# Substitutions in a minibinder against a glutathione transferase

The target is a glutathione transferase from Hypocreales.

Target sequence: MAPTVLGIVASTRTQRVLLTLEELGIEYDFKVIDLSKGQHHDPEYVRDHHPFAKVPVFQDNGIEIFESRAIARYLAAKHQSHLAPPTGNPEALAVFEQAASVEYAYFEPAVSTLGFELIFKKMFNLGDTDQAVVDQQKTLLKTTLDYYERTLEAQEYLAGKHYSLVDLFHIPWLGFLRNRLQLGEVIDSRKNVAAWAERITQREASKAVSAKAAH

Starting binder: GEEELDALERLIEEMLRILREVAAIDPMFRVDEADLENALREFRENRGTNPMSAAEQLADLQRKDEDIWLAA

Backbone model:
């Protein structure tokens, strides 16, 4: 029975799960949770699927998981994929989890906060951009990308010489950062980061999910 | 009052105008566009019967769309 994704294609977190499924060649069903109608707050959805009223949720053969990065790890493990480190190799696991932690702790929070301050507040009349926050988050983003630039001098991907879930986790935000935040220069001024971003966004799975989001 | 409700309607209309331009470029904001379209329609339909003040209605809208940003 095909697994089911509960979410909405515009969601960066839903897209992480879709990217993983596409990389693995897994057929899946998609159930739309319409955030504009508040379906993520329906009592049965919160009770039965997502206790924090968010997307995505993933259902597979009697198991149900939320948190996009956990879902991706589950899929890689279940399918014995090279997108995650092999079982029983603590050194490979440590390198992978360090890189994944950097994405979780430093990359996404910076981009998400910049999106909130520079775009969201204006659209919904939540007050002026807090420029001190913007300057701080740009500095953190640049520090993170300087670390990526150095790492990518020695290897083609963030967790090693092969493409992994760590690289995949960035993909939903790279277009937003470049085109909507107009911060493409932050990537493009770092030649190894720029080459890396091109490699991972030109993958067939990345193009497939991007095409679904555009509809 | 009526002046406050008129001001709220104009604000929602301006938000929607801006959001349509953004959503035409970036599909990430299509959910927010749909939400604001629904909000404007419901505001107009319920204007005479809604017990919430204009300020309360605005805060509700802002809270809903911030929630969408965080949930997505």
């Amino acid at each position: 029975m095909a697994p089911t994704v509960l979410g909405i294609v515009a969601s960066t977190r839903t897209q992480r799960v879709l990217l993983t499924l596409e990389e693995l060649g897994i057929e899946y069903d998609f159930k739309v949770i319409d955030l504009s109608k508040g379906q993520h707050h329906d009592p049965e959805y919160v009770r039965d699927h997502h206790p924090f009223a968010k997307v995505p949720v993933f259902q597979d053969n009697g198991i149900e998981i939320f948190e996009s990065r956990a879902i991706a790890r589950y899929l890689a493990a279940k399918h014995q994929s090279h997108l995650a480190p092999p079982t029983g190799n603590p050194e490979a696991l440590a390198v992978f989890e360090q890189a994944a932690s950097v994405e979780y702790a430093y990359f996404e929070p910076a981009v998400s906060t910049l999106g909130f301050e520079l775009i969201f507040k204006k659209m919904f009349n939540l007050g002026d951009t807090d420029q001190a926050v913007v300057d701080q988050q740009k500095t953190l983003l640049k520090t993170t990308l300087d670390y990526y630039e150095r790492t990518l001098e020695a290897q083609e991907y963030l967790a090693g010489k092969h493409y992994s879930l760590v690289d995949l986790f960035h993909i939903p935000w790279l277009g937003f950062l470049r085109n909507r935040l107009q911060l493409g220069e932050v990537i493009d001024s770092r030649k190894n980061v720029a080459a890396w971003a091109e490699r991972i966004t030109q993958r067939e799975a990345s193009k497939a999910v991007s095409a679904k989001a555009a509809h | 009052g009526e002046e406050e409700l008129d001001a709220l309607e104009r604000l929602i209309e301006e938000m929607l105008r801006i959001l349509r331009e953004v959503a035409a470029i970036d599909p990430m904001f299509r959910v927010d566009e749909a939400d604001l379209e629904n909000a404007l329609r419901e505001f107009r339909e319920n204007r005479g019967t809604n017990p919430m003040s204009a300020a309360e209605q605005l805060a509700d809208l802002q809270r809903k769309d911030e929630d969408i940003w965080l949930a997505a």

Every structure here, and the effect of every substitution, is computed rather than measured.

## Design 1: D65A

Q: In binder helix 3, D65 rests against target F124. Is the D65A variant predicted to be the better binder?

A: No, it is predicted to be worse. The binder cannot be placed reliably, so there are no contacts to explain the result. The starting sequence remains the working design.

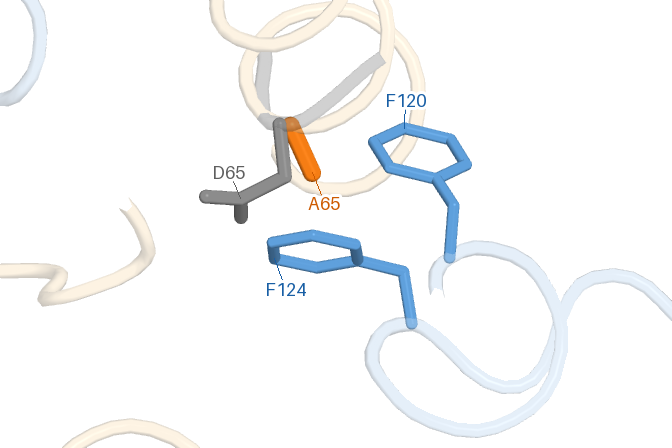
D65A, with the old side chain gray, the new one orange, and target F120 and F124 blue. These views use one predicted model apiece and draw its polar contacts as dashes; the text follows the consensus of the predictions, so the two can differ.

## Design 2: W69I

Q: W69, in binder helix 3, lies against target G115 and F120. Is W69I likely to hurt the interaction?

A: Yes, it likely does, so W69 stays. The binding position becomes uncertain, perhaps because isoleucine cannot cover the surface that the broad indole ring does.

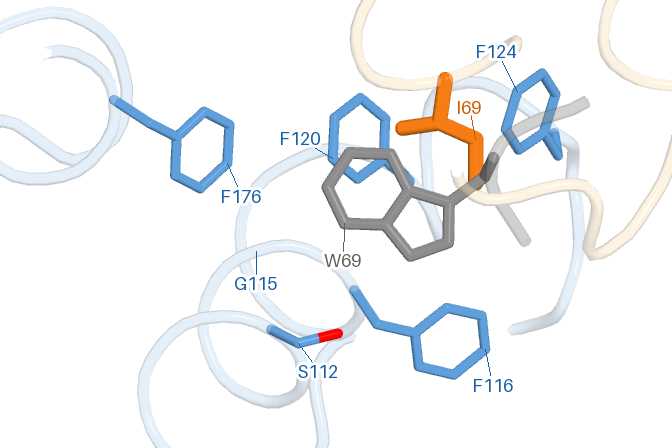
W69I among target G115, F116, F120 and their neighbours.

## Design 3: D35F

Q: D35, in binder helix 2, touches target S36. Does D35F reduce predicted binding?

A: No, predicted binding increases greatly, and D35F enters the working design. F35 still touches target S36, so the contacts alone do not explain the gain. A nonpolar ring may be easier to bury here than a carboxylate.

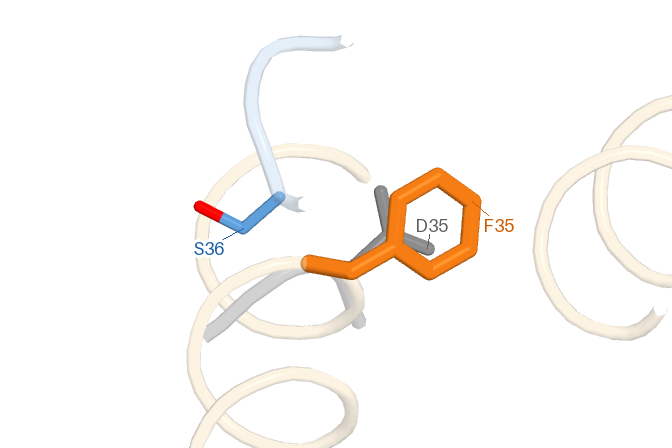
D35F beside target S36.

## Design 4: D65A

Q: With F35 in the binder, its D65 meets target F120 and F124. Is D65A predicted to give the better binder here?

A: Yes, it is predicted to be better, and it is kept. A65 touches the same rings. Binder F35 gains target F124 and binder W69 gains target S112, while binder E66 loses target F120. Removing a charge beside aromatic rings plausibly helps, but apparently only once F35 is present.

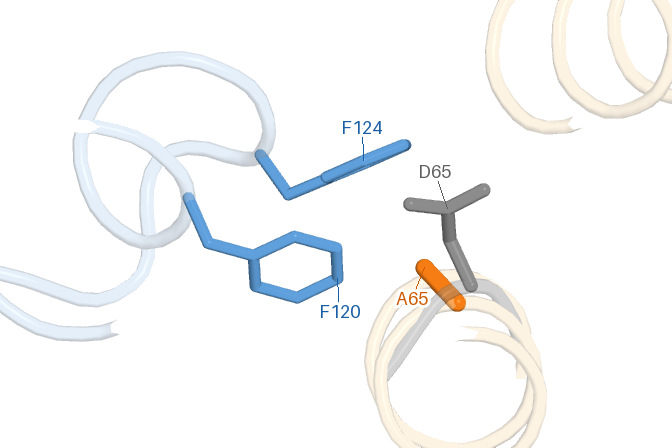
D65A beside target F120 and F124.

## Design 5: D67Y

Q: D67, in binder helix 3, hydrogen-bonds to target H40 and H41 and leans on the latter. Could you tell me whether D67Y is likely to hurt the interaction?

A: Yes, it likely hurts, and D67 stays. Y67 still touches target H41, and binder A71 reaches target H40, but the hydrogen bonds vanish. The histidines probably prefer a compact carboxylate partner.

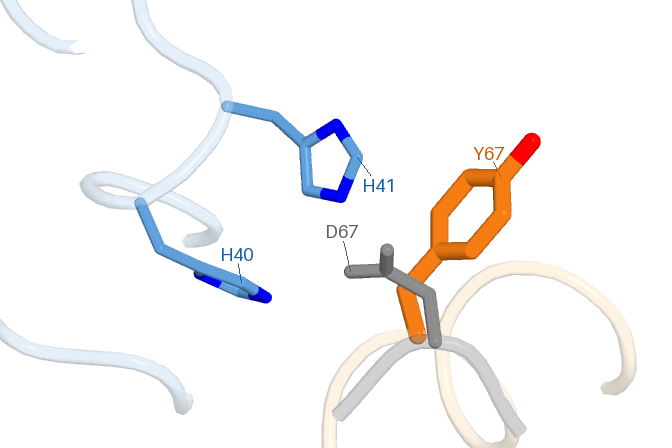
D67Y beside target H40 and H41.

## Design 6: E66I

Q: E66, in binder helix 3, contacts target F116. Does E66I reduce modelled binding?

A: No, modelled binding increases, and the substitution is carried forward. I66 keeps target F116 and adds L126, while binder M15 gains target M123. These nonpolar neighbours probably suit isoleucine better than charged glutamate.

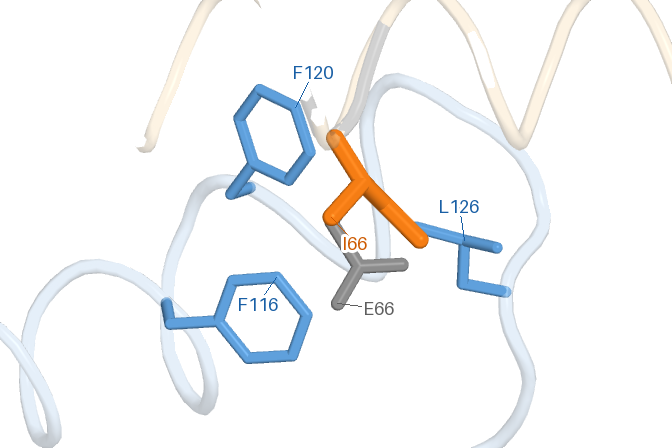
E66I among target F116, F120 and L126.

## Design 7: A65R

Q: A65, in binder helix 3, sits against target F120 and F124. Is the A65R variant predicted to bind better?

A: No, it is predicted to be far worse, so A65 stays. R65 meets the same rings. Binder D26 gains a salt bridge to target R180, but binder P27 and L61 lose target A213 and F124, respectively. A long, charged side chain in this nonpolar patch may shift the whole binder.

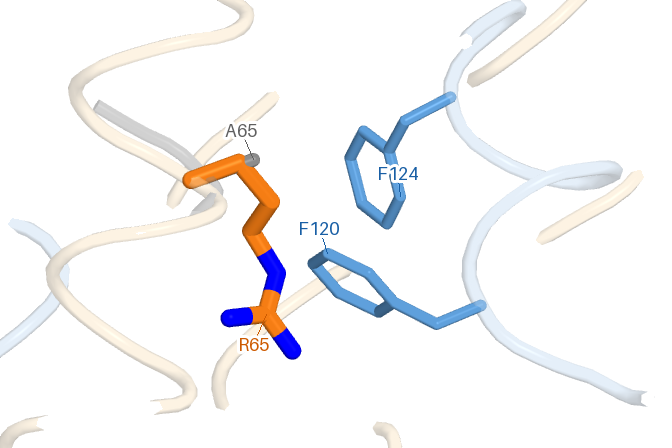
A65R against target F120 and F124.

## Design 8: L19T

Q: L19, in binder helix 1, touches target M123. Would you expect L19T to hurt the interaction?

A: No, it is actually expected to help, and it joins the working design. T19 keeps target M123, which binder I18 and D32 now also reach, and binder V22 gains target I119. The smaller side chain may let its neighbours settle closer.

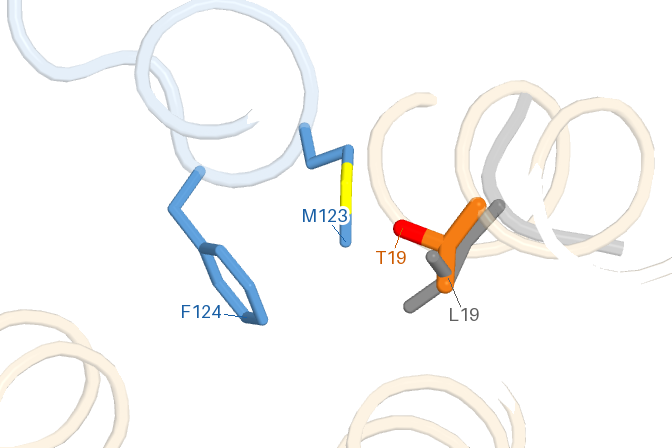
L19T near target M123 and F124.

## Design 9: L11Y

Q: L11, in binder helix 1, rests on target N125. Does L11Y reduce predicted binding?

A: Yes, predicted binding falls, and L11 is retained. Y11 only grazes target N125. Binder A65 picks up target F120, but binder M15 loses target M123. The bulky ring may fit this spot less well than leucine.

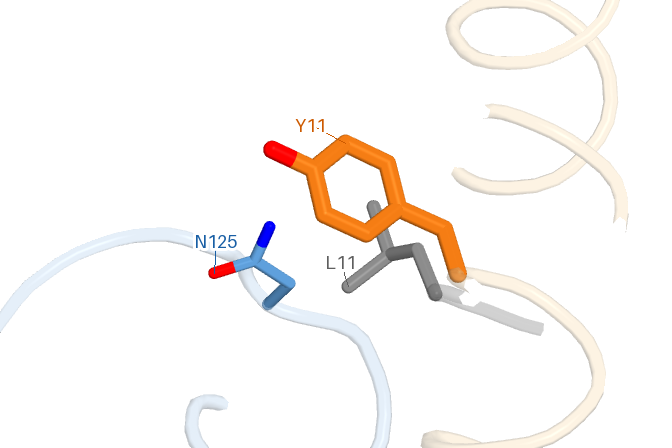
L11Y beside target N125.

## Design 10: D32Y

Q: D32, in binder helix 2, contacts target M123 and F124. Is D32Y predicted to make a better binder?

A: No, it is predicted to be comparable and is not kept. Y32 adds target F120, as does binder I66, and binder M28 reaches target T12. The extra contacts bring no clear benefit, for reasons the structure leaves open.

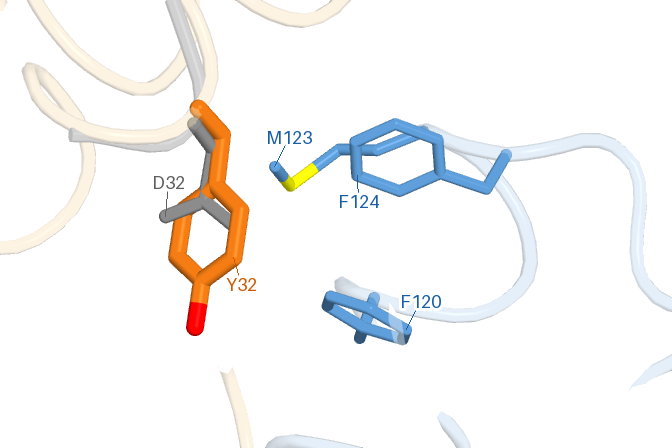
D32Y among target F120, M123 and F124.

## Design 11: Q62I

Q: Q62, in binder helix 3, hydrogen-bonds to the target backbone at F124 and N125 and touches target L126. Is Q62I likely to hurt the interaction?

A: Yes, it likely does, so Q62 stays. I62 still touches target L126 but cannot form those bonds, and binder I66 loses target L126. Glutamine's amide probably holds this stretch of the target close.

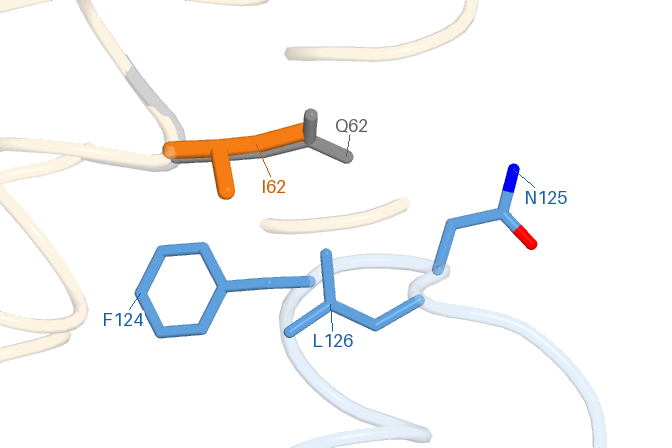
Q62I alongside target F124, N125 and L126.

## Design 12: V31L

Q: V31, in binder helix 2, nestles against target I8, L35 and S36. Does V31L reduce computed binding?

A: No, computed binding holds, and the working design is unchanged. L31 keeps the same partners, while binder A65 and W69 gain target F120 and W173, respectively. The site seems to accept either aliphatic side chain.

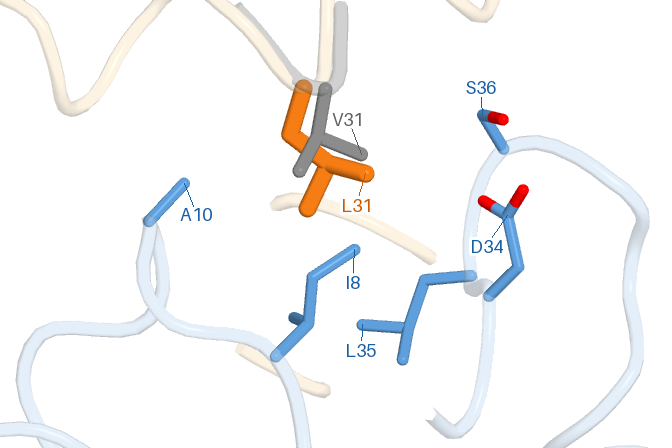
V31L near target I8, L35 and S36.

## Design 13: N38L

Q: N38, in binder helix 2, hydrogen-bonds to the backbone of target S36. Is the N38L variant predicted to bind better?

A: No, the prediction is about the same, and N38 stays. L38 trades the hydrogen bond for contact with target K37, possibly an even exchange.

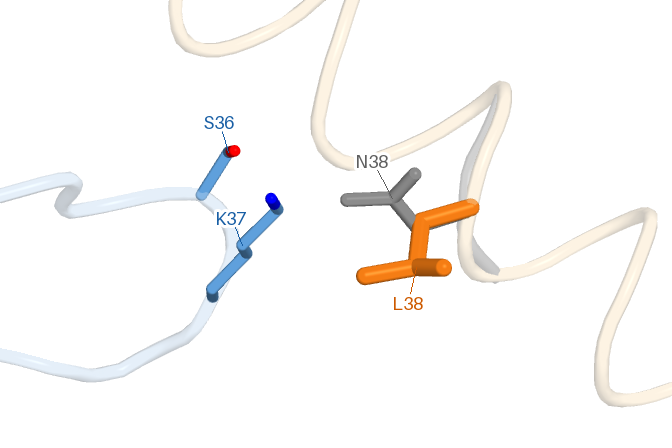
N38L beside target S36 and K37.

## Design 14: R30G

Q: R30, in binder helix 2, hydrogen-bonds to the backbone of target A214. Could you say whether R30G is likely to hurt the interaction?

A: No, the predicted interaction stays much the same, and R30 remains. G30 makes no lasting contact with the target, suggesting that this bond near the target's C-terminus contributes little.

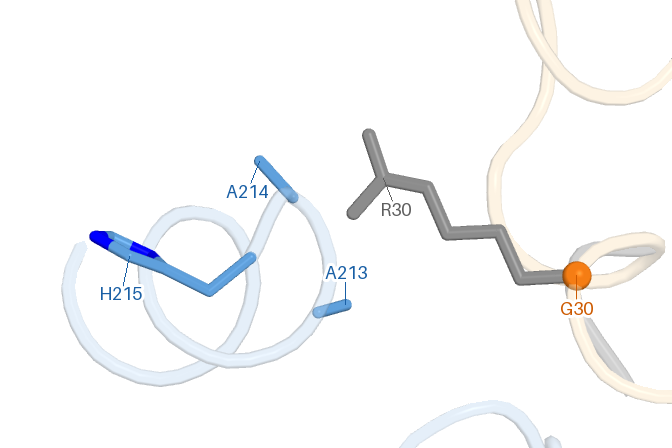
R30G near target A213, A214 and H215.

## Design 15: I66V

Q: I66, in binder helix 3, now rests on target L126. Does I66V reduce predicted binding?

A: No, predicted binding holds, and I66 stays. V66 only brushes target F116, F120 and L126, so replacing glutamate with something nonpolar may matter more than close packing.

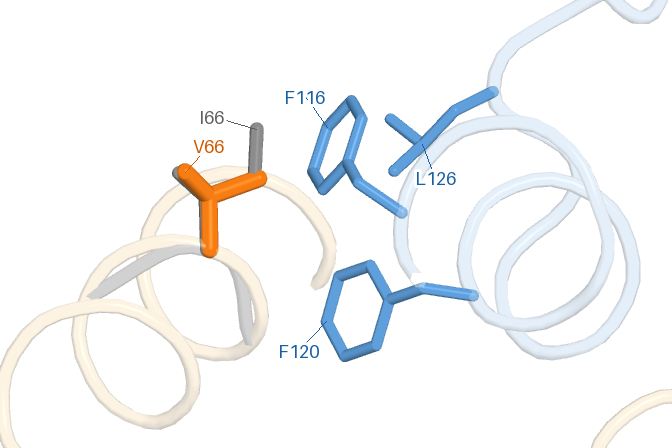
I66V among target F116, F120 and L126.

## What this target wants from a binder

The best design carries L19T+D35F+D65A+E66I and is predicted to bind far better than the start.

Final sequence: GEEELDALERLIEEMLRITREVAAIDPMFRVDEAFLENALREFRENRGTNPMSAAEQLADLQRKAIDIWLAA

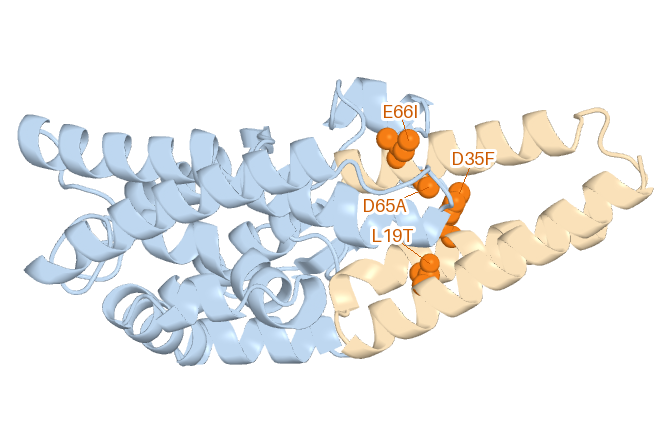
The final complex, with the target pale blue, the binder pale orange and the substituted side chains as orange spheres.

The predictions favor nonpolar cover for the target's F116, F120, M123, F124 and L126. On the binder, that means phenylalanine at 35, tryptophan at 69, isoleucine or valine at 66 and, once F35 is present, alanine at 65. In binder helix 1, they prefer the smaller threonine to leucine at 19, and leucine to tyrosine at 11.

They also favor keeping binder Q62's amide against the target backbone and binder D67's carboxylate against target H40 and H41. Binder positions 30, 31, 32 and 38 tolerate the substitutions tried. The predictions argue against trading away the hydrogen bonds at 62 and 67, replacing the ring at 69 with isoleucine and, most strongly, putting arginine at 65.